# Nanobody replacements against a DUF2203 protein

The target is a DUF2203 domain-containing protein from a Chloroflexota bacterium. The site is a mostly helical surface, bordered by strands and a glycine-rich loop.

Target sequence: MDSFDRYFTEEEANALLEELLPDIELLISTRNRIVEIQPEFDSGLQKALGNGGSHATGELLILMGRIQRLVERIQRTGALVKNLEQGLLDFPAEREGRTVYLCWQYGEPTVAYWHDIDAGFAGRQPL

Starting nanobody (VHH): QVQLQESGGGLVQAGGSLRLSCAASGRTYSTFVMGWFRQAPGTEREFVAAINLIISKTYYADSVKGRFTISIDKAKNTVYLQMNSLKPEDTAVYYCAAGSFSRGSVDYDYWGQGTQVTVSS

Structure prediction before any mutation:
Amino acid sequence: MDSFDRYFTEEEANALLEELLPDIELLISTRNRIVEIQPEFDSGLQKALGNGGSHATGELLILMGRIQRLVERIQRTGALVKNLEQGLLDFPAEREGRTVYLCWQYGEPTVAYWHDIDAGFAGRQPL
Amino acid sequence: QVQLQESGGGLVQAGGSLRLSCAASGRTYSTFVMGWFRQAPGTEREFVAAINLIISKTYYADSVKGRFTISIDKAKNTVYLQMNSLKPEDTAVYYCAAGSFSRGSVDYDYWGQGTQVTVSS
């Protein structure tokens, strides 16, 4: 049995989603900005990744830090950020005695799907 | 908080292949970079490969590009390094590392104990 810090009902997941939506929108727009500028600044990121603990400056690293803080904030609520590109969130839940994920993709009006932990987005089913 | 355990090292002939694994456990939700480094006797630790978990992008040292591939199985919290076309200069202890983007830098806070790779000619 998998263990998570928090388990959600459908109602709790939808309530939390409404609170998180501004952060999710900022997360997605920030990632889109990173993708847009990444070719210009990628050598600086390569260097920072290889040096470990080195101080590198640049818009790309600042935006990466912003994404990290947003993901950390979202995940402290118990929601899981599964895919930044597609804006996928999962919410741990119990269903018929076992742990599953309630699943939401950016653009969907509510949390309306679930899947087994191992099934992923492609295996999701309506609640 | 995060524990890293490498496996898969060994002795292999030049031109051969090995696959290293790094199993991560503990509070892994706060790590956003996973990487591989290596160190041969008498040398400084050298970057090999990393995956940026925020944008799902991989990076390689020039010396291994085209021969090594880093990947992740997020369900198992396990990072892999597929090493092909191995050369004697690839001989080293390989270390898995995990870290984050803090204050405009990359901080590798967690390290495994290392796994020996030896490539004979």

Every structure and every effect on binding here comes from computational prediction, not measurement. Residues are numbered sequentially along each chain, not by an antibody scheme. Each trial makes one replacement in the template, the best design so far.

## CDR2 and CDR3 along the helices and loop

Trial 1. What does K57Y in CDR2 do to the starting design?

Result: It is predicted to impair binding. K57 forms a salt bridge with target D42 and a hydrogen bond with target Q38. Tyrosine gives up both to lie against target I34, V35 and Q38. The nanobody shifts, its N52 and I54 leave target M64, and its Y59 loses a hydrogen bond to target D42. The polar links probably help position CDR2.

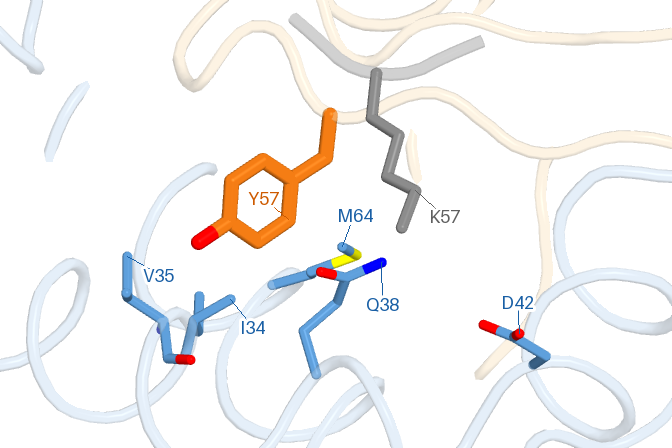
K57Y, with the old side chain gray, the new one orange, and target I34, V35, Q38, D42 and M64 blue. In every panel, a dashed line is a polar contact in that particular model; the text counts only contacts that most of the models share.

Trial 2. How does F101L in CDR3 fare?

Result: Predicted binding is impaired. Leucine keeps the contact with target M64 and the backbone hydrogen bond to Q68, but no longer reaches L61. Binder F47 and A50 also lose target L49, and binder N52 loses target M64. The larger ring seems to fill this hydrophobic patch better.

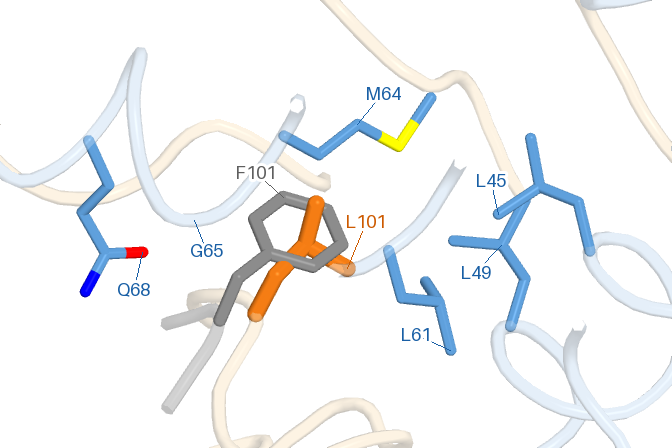
F101L beside target L49, L61, M64 and Q68.

Trial 3. What follows from V106G in CDR3?

Result: The replacement is predicted to impair binding. Valine rests against target A48 and L49 while its backbone hydrogen-bonds to that of target G53. The variant cannot be placed reliably, so its contacts are unknown. Lost packing and a more flexible loop are plausible causes.

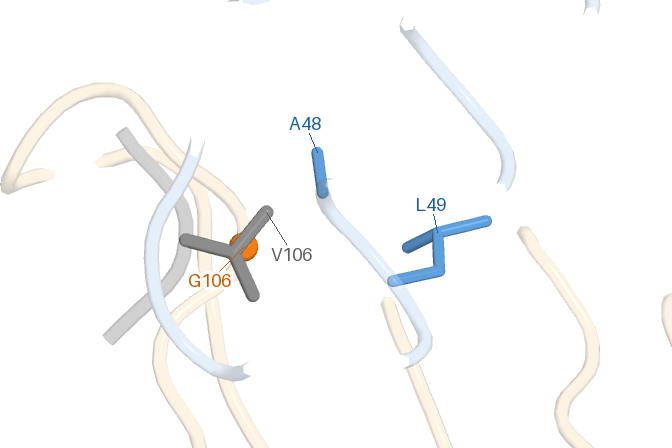
V106G beside target A48 and L49.

Trial 4. What is the effect of Y108I, also in CDR3?

Result: Binding is predicted to be impaired. Tyrosine covers target L49 and G52 and hydrogen-bonds to the L49 backbone. No dependable pose emerges with isoleucine, which has neither the ring's reach nor its hydroxyl.

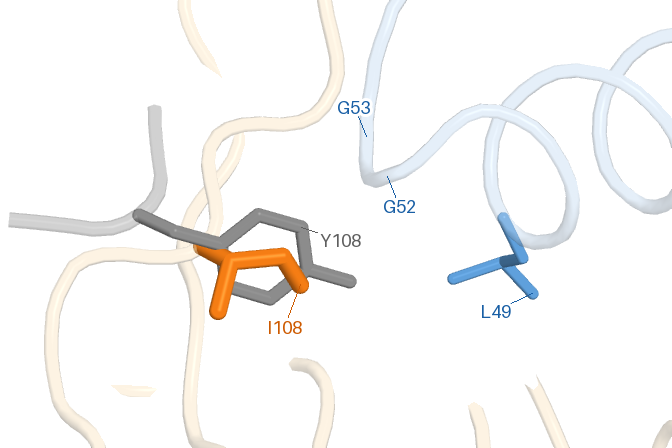
Y108I beside target L49, G52 and G53.

Trial 5. What happens with Y59W in CDR2?

Result: It is predicted to impair binding, and the starting design remains the template. Y59 lies across target L45, Q46 and L49 and hydrogen-bonds to D42. The variant's placement is uncertain, but tryptophan lacks the hydroxyl and may be too bulky here.

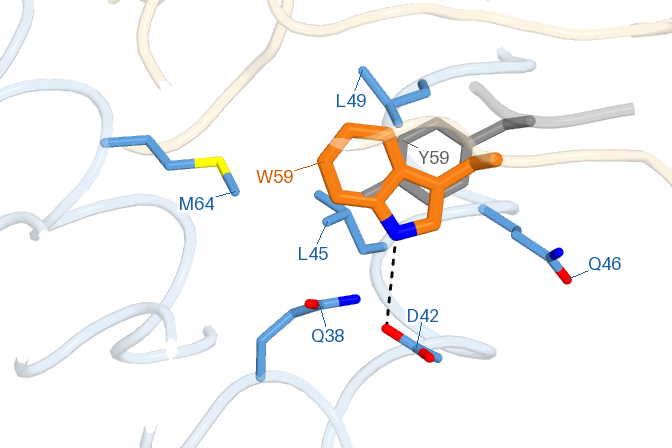
Y59W beside target D42, L45, Q46 and L49.

## Around target Q68

Trial 6. How does S100G in CDR3 compare with the template?

Result: It is predicted to improve binding and is carried forward. Both residues only graze target Q68, and binder A50 loses its contact with target L49, so the contacts do not explain the gain. Glycine may let the loop adopt a more comfortable conformation.

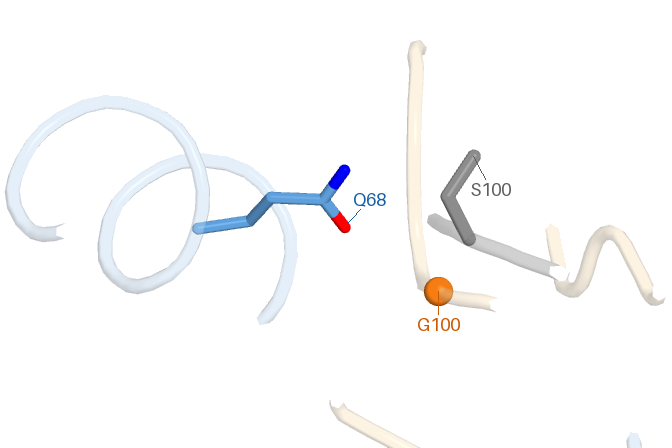
S100G beside target Q68.

Trial 7. What does F32L in CDR1 do?

Result: Predicted binding improves, and L32 joins the template. Phenylalanine touches target Q68 and V71, whereas leucine touches only Q68. Two hydrogen bonds appear elsewhere, from the binder's S30 backbone to target Q68 and from binder S56 to target E85. The smaller side chain may let CDR1 settle closer to the helix.

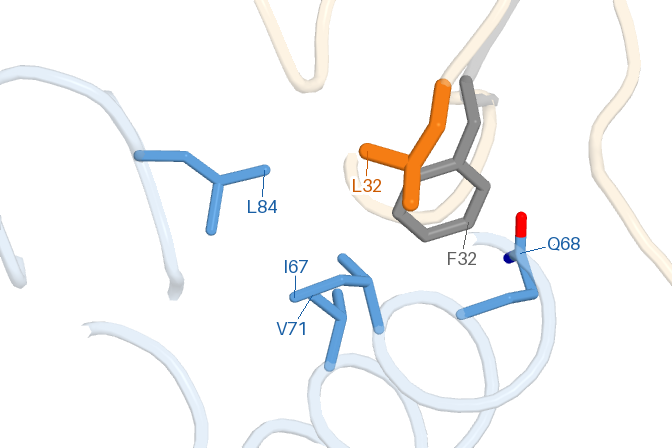
F32L beside target I67, Q68, V71 and L84.

## The helical face from target Q38 to M64

Trial 8. How does K57Y fare with G100 and L32 in place?

Result: It is again predicted to impair binding. Tyrosine keeps contact with target Q38, and binder I55 gains target V35, but the salt bridge to target D42 disappears. The added packing apparently does not make up for the lost charge pair.

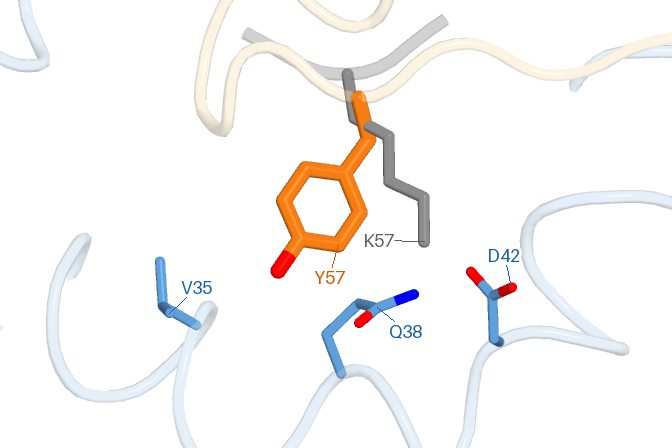
K57Y beside target V35, Q38 and D42.

Trial 9. What is the effect of V106A in CDR3?

Result: It is predicted to impair binding severely. Valine sits against target A48 and L49, while the alanine variant has no trustworthy pose. Since alanine adds much less flexibility than glycine, lost hydrophobic bulk is the likelier explanation for both replacements.

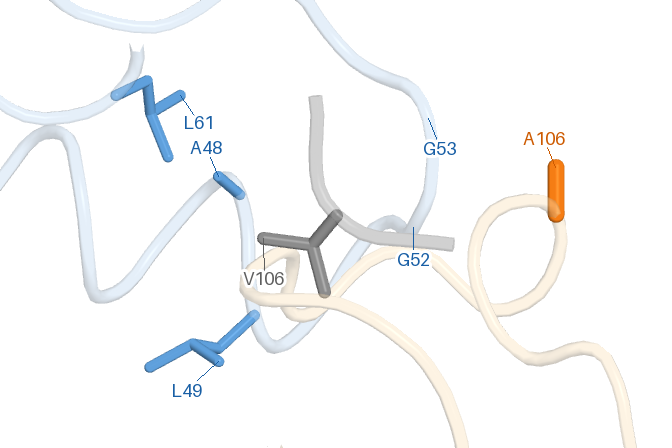
V106A, laid onto the earlier design's pose, with target A48, L49, G52, G53 and L61.

Trial 10. What follows from F101Y in CDR3?

Result: Predicted binding is essentially unchanged, and the template keeps F101. Both rings contact target L61 and M64, and the backbone hydrogen bond to target Q68 persists. Set beside F101L, this suggests that the ring matters and an added hydroxyl is merely tolerated.

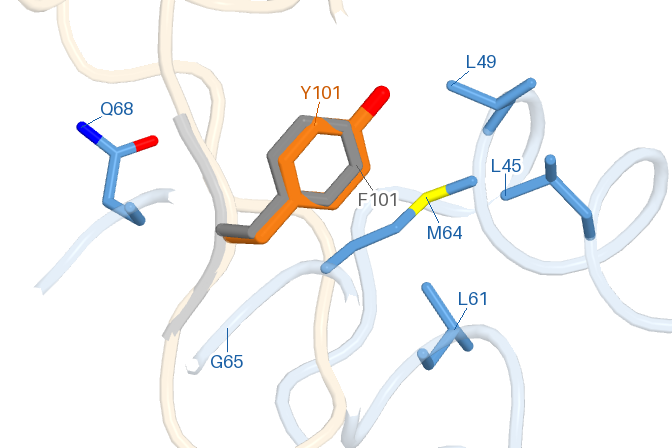
F101Y beside target L61, M64, G65 and Q68.

Trial 11. What happens with N52E in CDR2?

Result: The replacement is predicted to improve binding and enters the template. Glutamate, like asparagine, lies against target M64, with no salt bridge evident. Binder I55 gains target R31, and the backbones of binder G104 and target A56 form a hydrogen bond, while binder S56 loses its bond to target E85. The benefit may therefore be indirect, through a small adjustment of the loops.

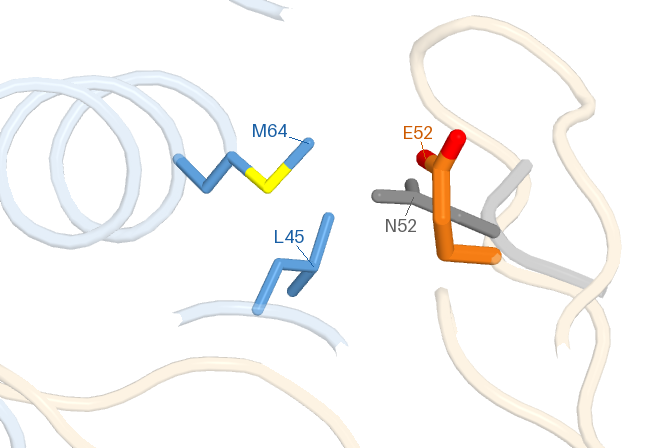
N52E beside target L45 and M64.

## The CDR1 and CDR3 contact surfaces

Trial 12. What does Y29N in CDR1 do?

Result: It leaves predicted binding about the same, so Y29 stays. Tyrosine contacts target L80 and K82 and hydrogen-bonds to the target's Y101. Asparagine touches target Q75 and L80 instead. This edge of the interface appears to accept either arrangement.

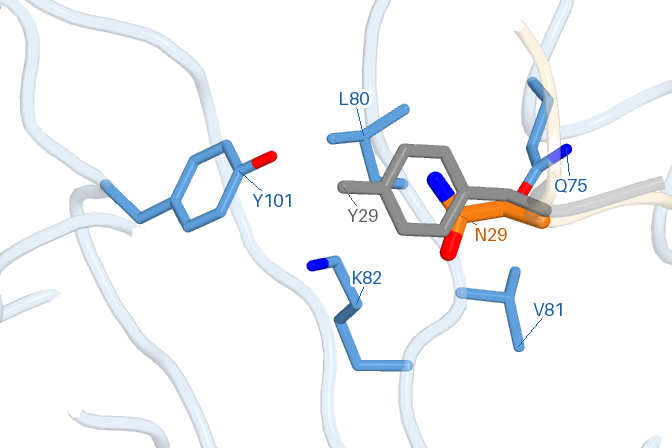
Y29N beside target Q75, L80, K82 and Y101.

Trial 13. How does F101Y fare now that the template carries E52?

Result: Little change in binding is predicted, and F101 is retained. Tyrosine preserves the contacts with target L61, M64 and Q68. Binder I54 gains target I34, binder I55 loses target R31 and I34, and binder A50 loses target L49. These rearrangements seem to have little net effect.

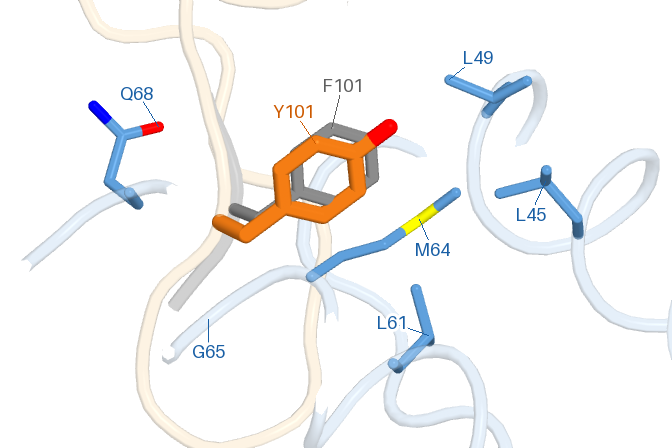
F101Y beside target L45, L49, L61, M64 and Q68.

Trial 14. What is the effect of R27N in CDR1?

Result: Predicted binding holds roughly steady, and the template keeps R27. Arginine forms a salt bridge with target D5, while asparagine makes no lasting contact. A charge pair on a loop near the target's terminus is probably exposed to water and worth little.

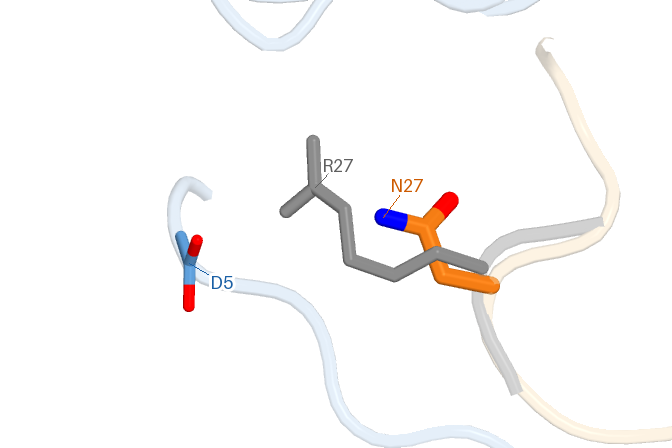
R27N with target D5.

Trial 15. What follows from Y108L in CDR3?

Result: It is predicted to impair binding. Leucine keeps none of tyrosine's contacts with target L49 and G52, including the hydrogen bond. Binder V33 and V106 also lose target L49, and V106 loses its backbone bond to target G53. Together with Y108I, this suggests that tyrosine supports a whole cluster of contacts in a way these aliphatic side chains cannot.

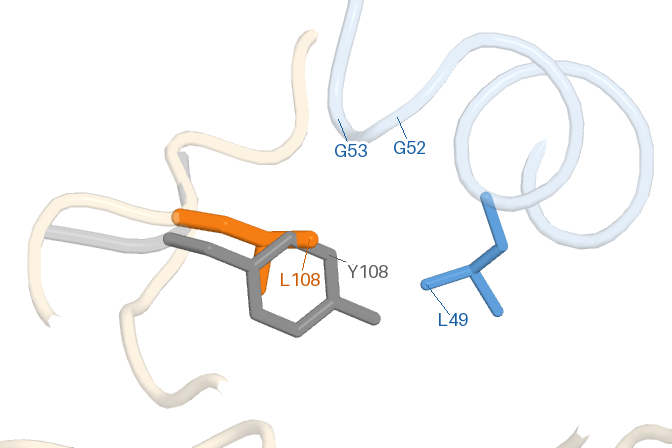
Y108L beside target L49, G52 and G53.

Trial 16. What happens with L32F, which restores the starting residue in CDR1?

Result: The reversal is predicted to impair binding, so L32 stays. Phenylalanine keeps target Q68 and regains V71, but the hydrogen bond from the binder's S30 backbone to target Q68 is lost. This mirrors trial 7 and suggests that the bond, or the loop position that allows it, outweighs the extra packing.

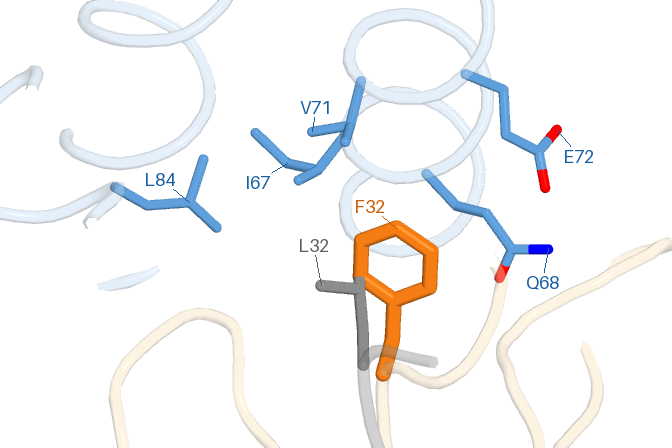
L32F beside target I67, Q68, V71 and E72.

## The interface as a whole

The best design carries F32L, N52E and S100G, which together are predicted to improve binding greatly over the start. Its interface is modelled with confidence.

Final sequence: QVQLQESGGGLVQAGGSLRLSCAASGRTYSTLVMGWFRQAPGTEREFVAAIELIISKTYYADSVKGRFTISIDKAKNTVYLQMNSLKPEDTAVYYCAAGGFSRGSVDYDYWGQGTQVTVSS

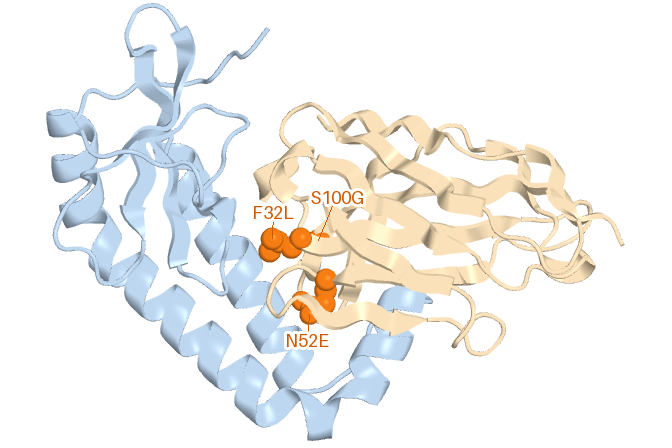
The final complex, with the target pale blue, the binder pale orange, and side chains that differ from the start as orange spheres.

The predictions favor a binder that surrounds target L49. Binder V33, F47, A50, Y59, V106 and Y108 all meet it. Among the residues tried, valine is preferred at 106, and tyrosine at 59 and 108, where it supplies both packing and a hydrogen bond. The neighboring patch at target L61 and M64 favors an aromatic ring, F or Y, at binder position 101.

Around this core, the predictions favor leucine at binder position 32, glutamate at 52 and glycine at 100, probably for their effects on loop placement. Lysine is preferred to tyrosine at 57, although in the final model it contacts only target Q38 and lacks the earlier salt bridge. Binder positions 27 and 29 each tolerate asparagine.

The replacements to avoid, according to the predictions, are smaller side chains at 106, aliphatic ones in place of the rings at 101 and 108, and bulkier aromatic ones at 32, 57 and 59.